The target is an RNA-binding S4 domain-containing protein from Clostridia, or possibly one domain of it. Its sequence is: MKEVKINTDYITLDQFLKYVGIAETGGKGKQMILDGLVKVNGNIELKRGKKLRSGDIVVVNGHEFIIL

The site spans strands and neighbouring loops, one of them rich in lysine and arginine. The binder is an antibody Fv, which starts as: VH: EVQLVQSGAEVKKPGASVKVSCKASGYTFYTFNMHWVRQAPGQGLEWIGGIKLVYLRPVYRRKFQGRVTMTADTSTSTVYMELSSLRSEDTAVYYCARIYNYIGLGVWGQGTLVTVSS VL: DVQVTQSPSSLSASVGDRVTITCRSSQSTKDPDVTDDLSWYLHKPGKAPQLLIYEADKRASGVPDRFSGSGSGTDFTLTISSLQPEDFATYYCMQDDDGRLTFGQGTKVEIK

Predicted complex (target, then binder):
């Protein structure tokens, strides 16, 4: 599990995928989310604007991230 | 089991300060933010502020800016809230809370009664 | 600061009644892809508040299915489909705005 610090209260899921390098752009991150490739806290998340906060867990491409 | 255990009740005079502690257990302390909420007699819940524990960075409600300080000691998994220049309207039950979490569960401390009286 | 207004301030109801509480928040995103940070809490005297609903319509773990949340943008609703004896309490909505929290003034649900 990879720990990812954010300086803000939250980061949106599409921007998170860009931030950690899973997606090259926010638009590619959005498409991955719409395709059902991303789980947040154990559930497939389809909203690109899901707000991720400290303690949230994201699973994508076999990688597991926890937001700090 | 996740628990938040707060320090005991306090009686203070106007103009004094109070420091309330909140000890967390059952989870990785710095992973979640901690918030402080109070309820004065006959009143609703009022947010005071929060602290992002990974950076030890507080955010305060504007009403309390300049009178409140939130700190933490990671070695003891304890968060503190200090409120200065106390007034009678600061009489309330003060809660620490992990209000927001990744599975929708909220965890609250048991509350600390602070009484401000002449 | 974000302003959050609940309605009604109090109500009287009987066991088995359907209860509806509304919450209006000055904070709004018009983007349907962005989650709403509106939650609902139950509070009884002498006890800590209890989370019921998060993200407007998601029930917290262990919360009975008679509690449901709905709404988006500025207008939100908590519904109790069939009021039970343990549901007489004060209910609060709460808006999270970038880590700054605002509670509604509360709705006291009393036995008729």
């Amino acid at each position: 599990m990879k720990e990812v610090k954010i300086n803000t209260d939250y980061i949106t899921l599409d921007q998170f995928l860009k931030y950690v390098g899973i997606a090259e752009t926010g638009g590619k991150g959005k498409q991955m989310i719409l395709d059902g490739l991303v789980k947040v806290n154990g559930n497939i998340e389809l909203k690109r604007g899901k707000k991720l906060r400290s303690g949230d867990i994201v699973v994508v491409n076999g990688h597991e991230f926890i937001i700090l | 089991e996740v628990q938040l255990v707060q320090s005991g009740a306090e009686v203070k005079k106007p103009g004094a300060s109070v420091k309330v502690s909140c000890k967390a257990s059952g989870y990785t302390f710095y992973t979640f933010n901690m918030h402080w909420v109070r309820q004065a007699p006959g009143q609703g819940l009022e947010w005071i502020g929060g602290i992002k524990l990974v950076y030890l960075r507080p955010v305060y409600r504007r009403k309390f800016q300049g009178r409140v300080t939130m700190t933490a000691d990671t070695s003891t998994s304890t968060v503190y809230m200090e409120l200065s220049s106390l007034r009678s309207e600061d009489t309330a039950v003060y809660y620490c809370a992990r209000i927001y979490n990744y599975i929708g569960l909220g965890v609250w401390g048991q509350g600390t009664l602070v009484t401000v009286s002449s | 600061d974000v302003q959050v207004t609940q309605s009604p301030s109090s109500l009287s109801a009987s066991v088995g009644d359907r209860v509806t509480i509304t919450c209006r928040s000055s904070q709004s995103t018009k983007d349907p892809d962005v989650t709403d940070d509106l939650s609902w809490y139950l509070h009884k005297p002498g006890k800590a508040p209890q989370l019921l609903i998060y993200e407007a319509d998601k029930r917290a773990s262990g919360v009975p299915d008679r509690f449901s949340g709905s709404g988006s943008g500025t207008d939100f609703t908590l519904t109790i489909s069939s009021l039970q004896p343990e549901d007489f309490a004060t209910y609060y909505c709460m808006q999270d705005d970038d880590g700054r929290l605002t509670f509604g003034q509360g709705t006291k649900v009393e036995i008729k």

All structures and effects on binding described here come from computational prediction, with no laboratory measurement behind them. Binder residues are labelled heavy or light and numbered sequentially along each chain. At the start, the heavy chain meets the target around Lys5, Ser54, Gly55 and Leu68, while the light chain faces mainly the basic loop from Arg48 to Arg53. Each candidate is made from the best design so far and compared with it.

The takeaway for heavy Asn101Gly is that predicted binding deteriorates sharply. This CDR-H3 asparagine has no steady contact with the target, yet the candidate cannot be placed on the site with confidence. Lost contacts do not explain the result. Glycine allows many backbone conformations, so it may leave this version of the loop poorly organized.

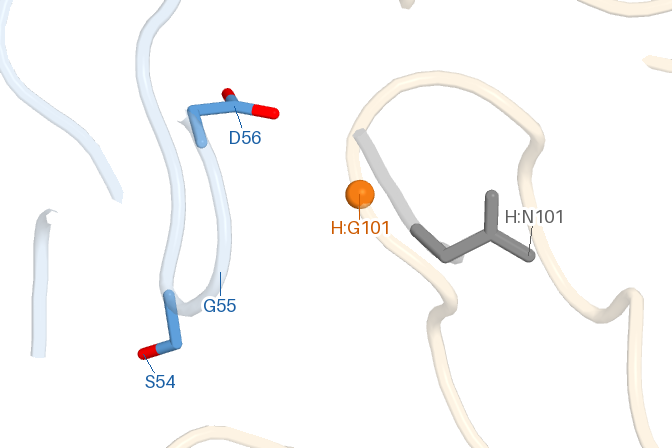
Heavy Asn101Gly is laid onto the earlier pose, with the old side chain gray, the new residue orange, and target Ser54, Gly55 and Asp56 blue. Throughout, dashed lines are the polar contacts of just the one model drawn; only those that persist from model to model count as bonds in the text.

Candidate light Thr35Gln, modelled against the target, shows a loss in affinity. The CDR-L1 threonine rests against target Lys50 and hydrogen-bonds to the backbones of Gly49 and Lys51. Glutamine keeps the Lys51 bond and adds one to Lys50, but gives up the packing and the backbone pairing with Gly49. The shorter, branched threonine probably seats the two loops together better.

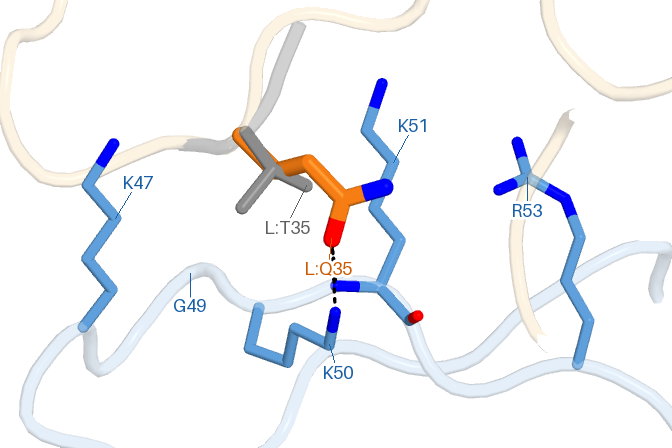
Light Thr35Gln is shown with target Gly49, Lys50 and Lys51.

Following heavy Asn33Leu, predicted binding is greatly reduced. The CDR-H1 asparagine hydrogen-bonds to target Ser54, and with leucine no reliable complex emerges. Leucine is similar in size but has no polar group, so it may leave the serine hydroxyl facing a surface that cannot bond with it.

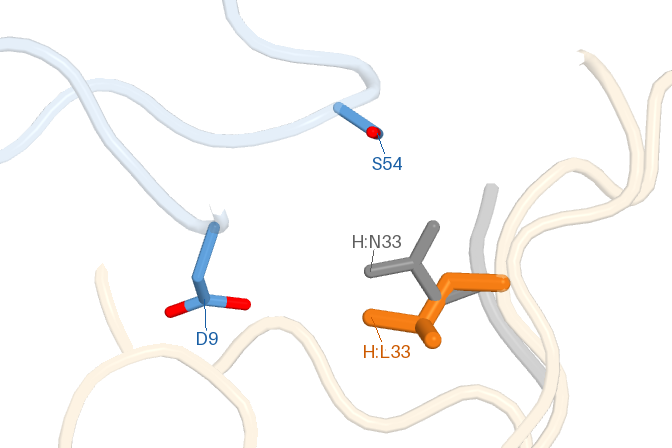
Heavy Asn33Leu is overlaid on the earlier pose beside target Asp9 and Ser54.

For heavy Thr31Gln, the prediction is that binding deteriorates severely. This CDR-H1 threonine pairs its backbone with target Gly55 and fits against Ile66 and Leu68. The glutamine candidate has no dependable placement. A longer polar side chain plausibly suits this hydrophobic patch poorly, and the starting design remains the best so far.

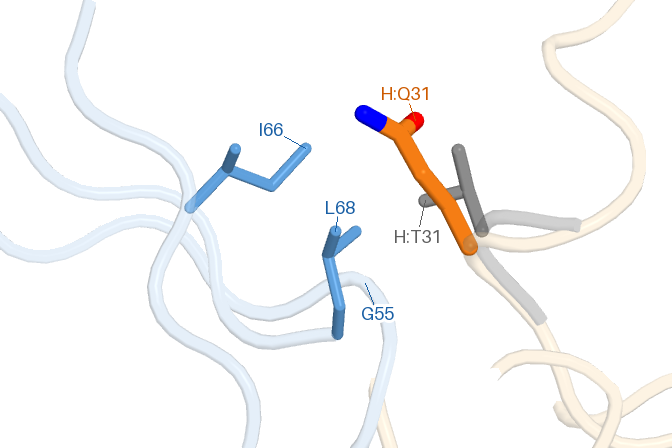
Heavy Thr31Gln is overlaid on the earlier pose near target Gly55, Ile66 and Leu68.

Candidate heavy Tyr102Ser + light Asp98Asn shows a gain in computed affinity. In CDR-H3, the tyrosine lies against target Asn41, Asp56 and Ile57. Serine instead hydrogen-bonds to Asp56, and heavy Ile103 takes up contact with Asn41. Light residue 98, in CDR-L3, only grazes target Asp9 and Tyr10 in either form, though removing its charge may ease repulsion from Asp9. Either change could be responsible, and both are carried forward.

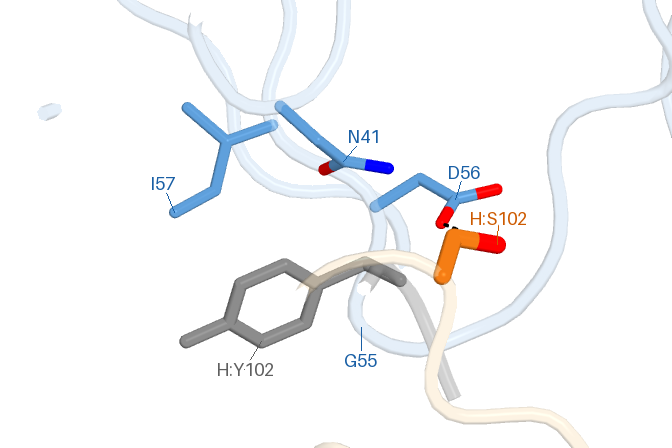
Heavy Tyr102Ser is shown with target Asn41, Asp56 and Ile57.

Following light Glu55Ala, binding is predicted to be much reduced. The CDR-L2 glutamate forms a salt bridge with target Lys50, whereas alanine makes no lasting contact. Light Asp36 picks up the lysine, but light Asp31 and Asp33 both lose hold of target Arg48. The substitute bridge apparently cannot make up for the original arrangement of charges.

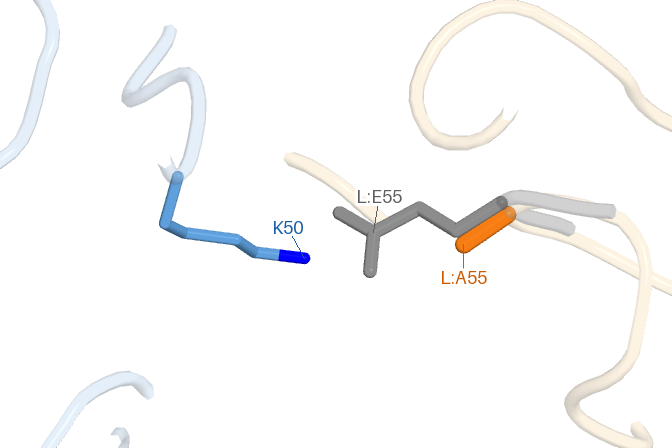
Light Glu55Ala is shown with target Lys50.

The takeaway for light Val34Asn + light Gly99Arg is a steep deterioration in predicted binding. Beforehand, the CDR-L1 valine touches target Gly49, and the backbone of the CDR-L3 glycine hydrogen-bonds to target Asp9. Afterwards the binding geometry is uncertain. Arginine may crowd a close backbone approach, or asparagine may spoil the valine's packing, but the pair does not separate these explanations.

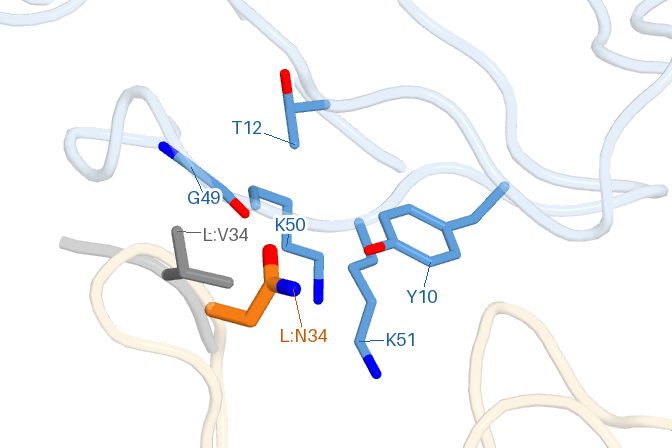
Light Val34Asn is shown with target Gly49, Lys50 and Lys51.

Candidate heavy Asn33Pro, assessed against the target, shows a loss in predicted affinity. Proline only brushes target Ser54, where asparagine makes a hydrogen bond, and heavy Lys52 loses its own bond to that serine. Both leucine and proline lack the amide and both fall short, which suggests that this position needs a polar partner for Ser54.

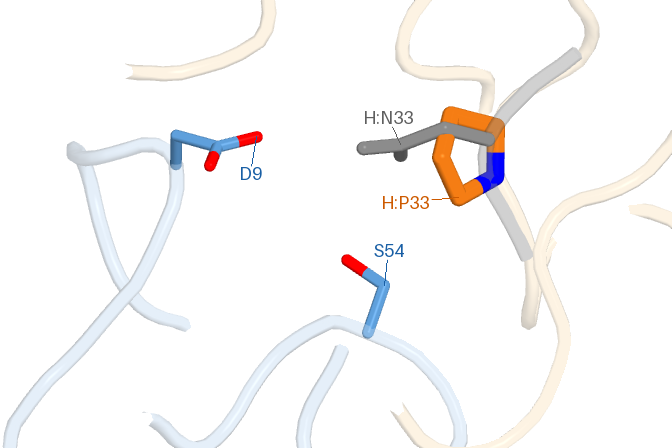
Heavy Asn33Pro is shown with target Asp9 and Ser54.

Following heavy Ile99Arg, predicted binding is enhanced. The CDR-H3 isoleucine has no persistent target contact, while arginine lies against target Arg53. Their like charges seem an awkward match, but flat guanidinium groups can stack, and light Asp37 and Asp96 supply countercharge around Arg53. Heavy Asn101 also gains contact with target Gly55 and Asp56, and heavy Ser102 bonds to Lys50, so the benefit may lie in how the whole loop settles. The change is kept.

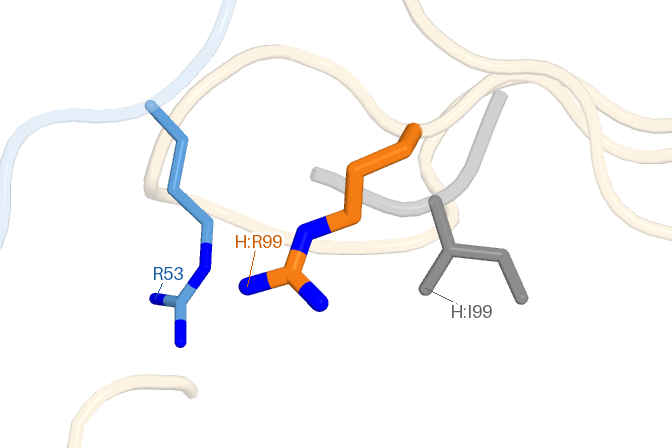
Heavy Ile99Arg is shown with target Arg53.

For heavy Arg57Ser + light Asn98Trp, modelled binding deteriorates markedly. The CDR-H2 arginine hydrogen-bonds to the backbone of target Asn7, a contact the short serine does not keep. Heavy Tyr55 also loses its bond to Asn7. Tryptophan turns a glancing contact with target Tyr10 into real packing, but CDR-L1 loses packing against Lys47 and Arg48. The added aromatic contact seems too little to offset these losses.

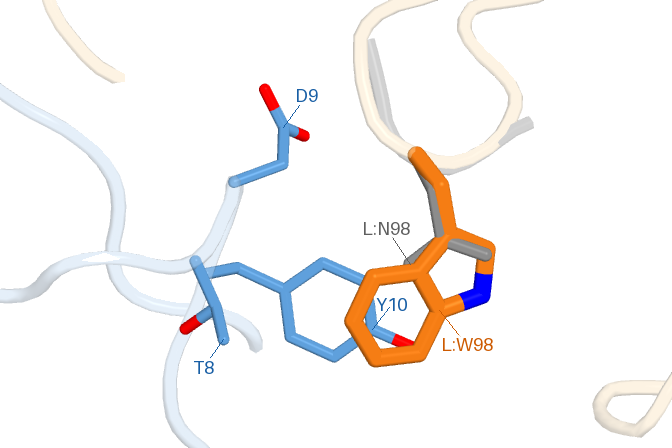
Light Asn98Trp is shown with target Thr8, Asp9 and Tyr10.

Candidate heavy Ser102Arg shows a large loss in predicted affinity. Serine hydrogen-bonds to target Lys50 and Asp56, with a backbone bond to Asp56 as well. Arginine yields no trustworthy arrangement of the complex. Although it could in principle pair with the aspartate, it probably brings too much bulk, along with a positive charge beside Lys50.

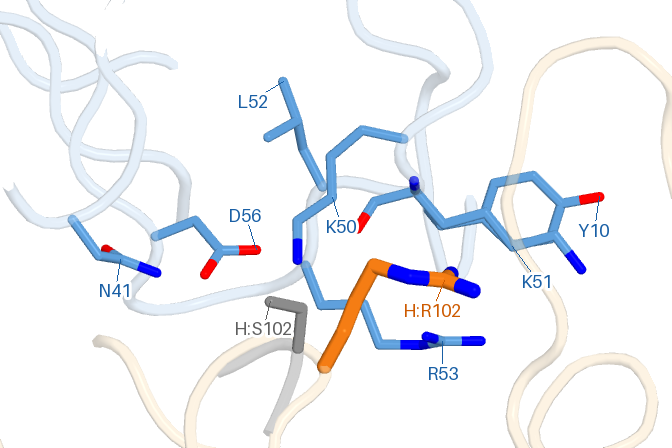
Heavy Ser102Arg is overlaid on the earlier pose near target Lys50, Arg53 and Asp56.

Following heavy Arg99Ser + light Gly99Ser, expected binding is strongly reduced. The arginine's contact with target Arg53 and the glycine's backbone bond to Asp9 give way to a complex too uncertain to interpret. Both candidates that replace light Gly99 fare badly, but each carries a second change, so a need for glycine is only suggested.

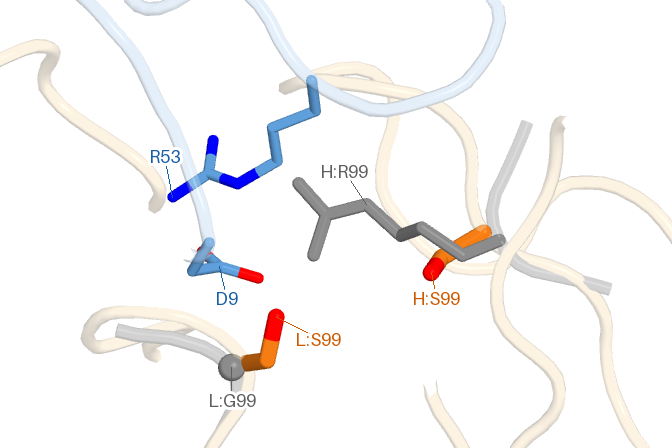
Heavy Arg99Ser + light Gly99Ser is overlaid on the earlier pose beside target Asp9 and Arg53.

The takeaway for heavy Tyr55Arg is that predicted binding holds about steady. The CDR-H2 tyrosine leans on target Lys5 and Asn7 and hydrogen-bonds to Asn7. Arginine retains the bond without the packing, while heavy Lys52 trades its bond to target Ser54 for one to the Thr8 backbone. The ring therefore appears dispensable, but with no advantage to arginine, tyrosine stays.

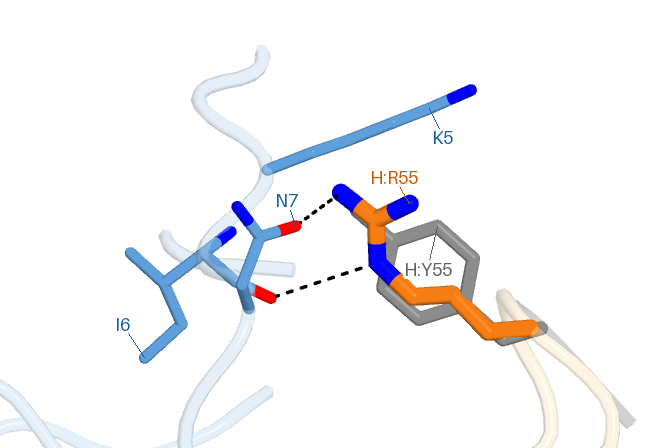
Heavy Tyr55Arg is shown with target Lys5, Ile6 and Asn7.

Candidate heavy Tyr30Phe + heavy Asn101Phe, modelled against the target, shows a large loss in affinity. In CDR-H1, phenylalanine preserves the contact with target Leu68 but lacks the hydroxyl for bonding to Glu3. In CDR-H3, the new ring meets target Asn41 and Gly55, where asparagine meets Gly55 and Asp56. Light Asp37 also loses its salt bridge and packing with target Lys51. The missing hydroxyl, the added bulk or both may be at fault.

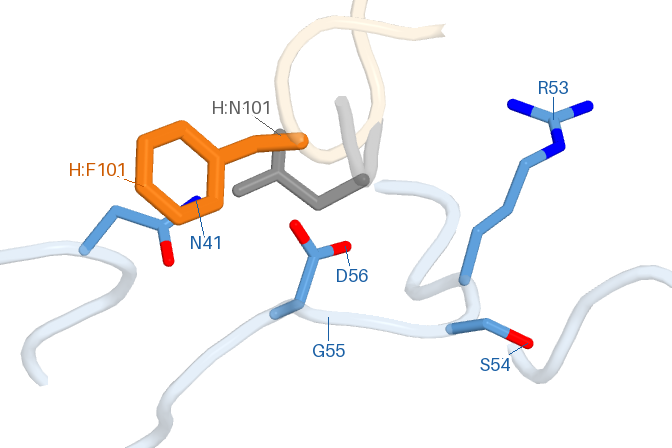
Heavy Asn101Phe is shown with target Asn41, Gly55 and Asp56.

Following heavy Asn101Gly on the best design so far, predicted binding is enhanced. Asparagine's packing against target Gly55 and Asp56 is replaced by a backbone-to-backbone hydrogen bond with Ser54. Heavy Tyr100 now touches target Gly55, and light Lys58 forms a salt bridge with Glu45. The same change is very harmful in the starting design, which lacks heavy Arg99, heavy Ser102 and light Asn98. With its new neighbours, glycine probably lets the backbone approach more closely, showing how a change's value can depend on its surroundings. It is carried forward.

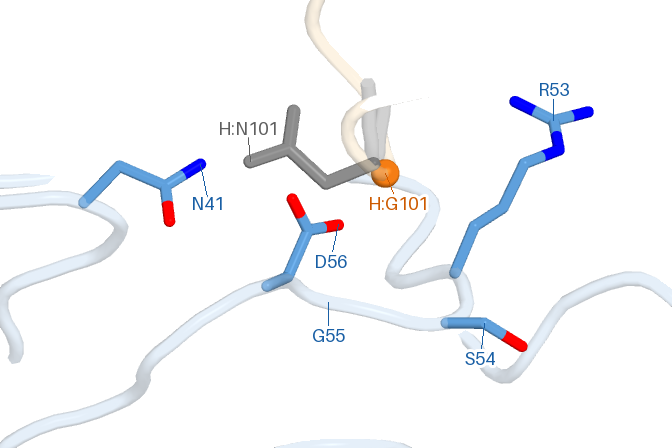
Heavy Asn101Gly is shown with target Ser54, Gly55 and Asp56.

For light Glu55Tyr, the prediction is that binding deteriorates greatly. Tyrosine still lies against target Lys50, but offers a neutral hydrogen bond in place of the salt bridge. Heavy Ser102 loses its bond to that lysine, and light Thr35 its pairing with Gly49. Since neither small alanine nor large tyrosine serves here, the negative charge is likely what matters.

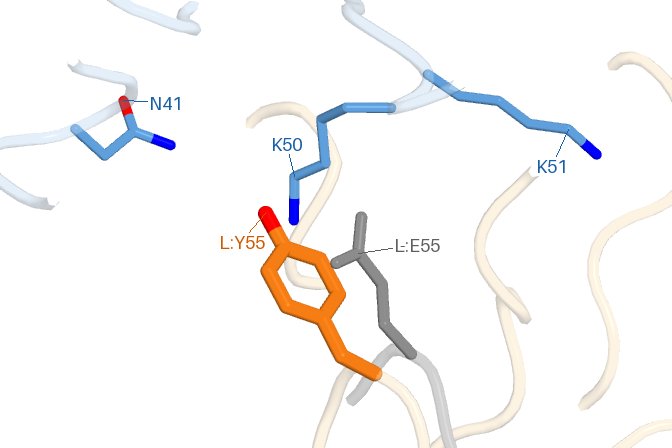
Light Glu55Tyr is shown with target Asn41, Lys50 and Lys51.

Candidate heavy Ile103Thr + light Asp96Glu shows a loss in computed affinity. Threonine gives up the CDR-H3 isoleucine's faint contact with target Asn41. In CDR-L3, glutamate bridges to target Arg53 and sits near Asp9, just as aspartate does. These local contacts explain little. The cost may lie elsewhere, as the links from heavy Tyr100 to target Gly55, heavy Ser102 to Lys50 and light Lys58 to Glu45 disappear.

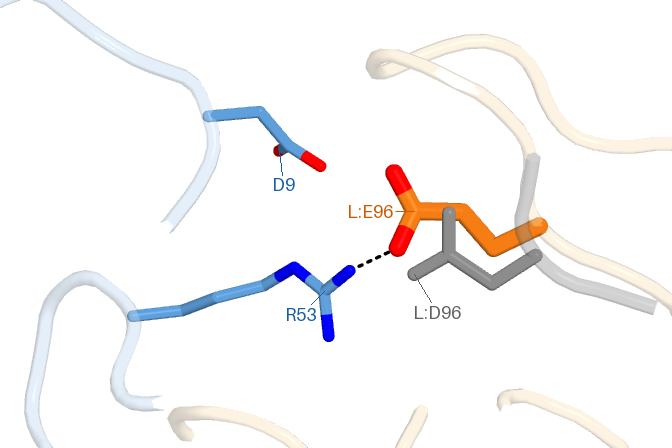
Light Asp96Glu is shown with target Asp9 and Arg53.

Following heavy Tyr100Asn, binding is predicted to be enhanced. The CDR-H3 tyrosine rests on target Gly55, whereas asparagine scarcely reaches Asp56, so direct contact does not account for the gain. Heavy Arg99, however, regains the packing against target Arg53 that it loses with the arrival of heavy Gly101. Removing the ring may give the loop room for both interactions, and the change is kept.

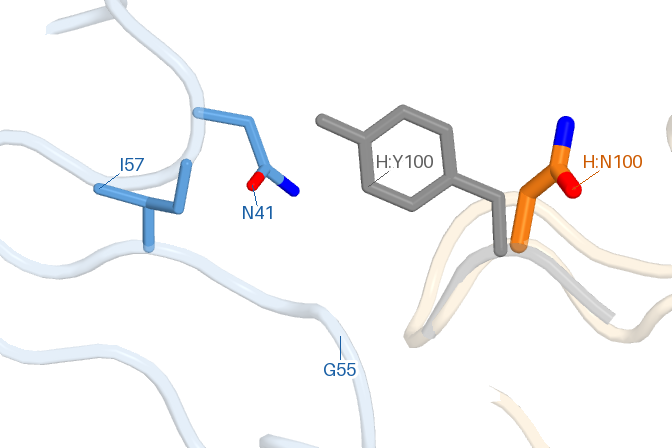
Heavy Tyr100Asn is shown with target Asn41, Gly55 and Ile57.

The best design overall combines heavy Ile99Arg + Tyr100Asn + Asn101Gly + Tyr102Ser with light Asp98Asn. Its predicted binding is far better than that of the start, and its interface is modelled with confidence. Its sequence is: VH: EVQLVQSGAEVKKPGASVKVSCKASGYTFYTFNMHWVRQAPGQGLEWIGGIKLVYLRPVYRRKFQGRVTMTADTSTSTVYMELSSLRSEDTAVYYCARRNGSIGLGVWGQGTLVTVSS VL: DVQVTQSPSSLSASVGDRVTITCRSSQSTKDPDVTDDLSWYLHKPGKAPQLLIYEADKRASGVPDRFSGSGSGTDFTLTISSLQPEDFATYYCMQDDNGRLTFGQGTKVEIK

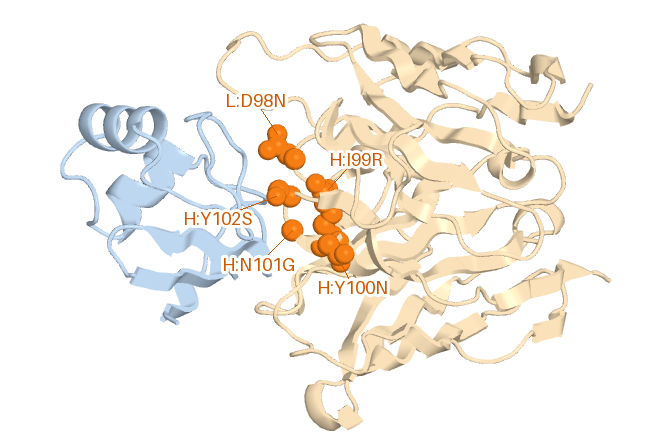
The whole final complex is shown with the target pale blue, the binder pale orange and the side chains that differ from the start as orange spheres.

Against this target, the predictions favor an acidic light chain facing the basic loop. Light Asp31 and Asp33 pair with target Arg48, light Glu55 with Lys50, light Asp37 with Lys51 and Arg53, and light Asp96 with Arg53. The evidence is strongest for light Glu55, where both neutral replacements are very costly. Compact light Thr35 is preferred to glutamine for lying along the target backbone.

On the heavy chain, they favor a short Thr31 against target Ile66 and Leu68, and a hydrogen-bonding Asn33 opposite Ser54. Heavy position 55 accepts either tyrosine or arginine as a partner for target Asn7. Heavy Tyr30, heavy Arg57 and light Gly99 make hydrogen bonds that seem worth keeping, although they are changed only in pairs.

In CDR-H3, the favored arrangement is heavy Arg99 against target Arg53, followed by the small Asn100, Gly101 and Ser102, a stretch that bonds to target Ser54, Asp56 and Lys50. The predictions argue against arginine at heavy 102, more tentatively against a ring at heavy 101, and against placing glycine there in the otherwise unchanged starting design.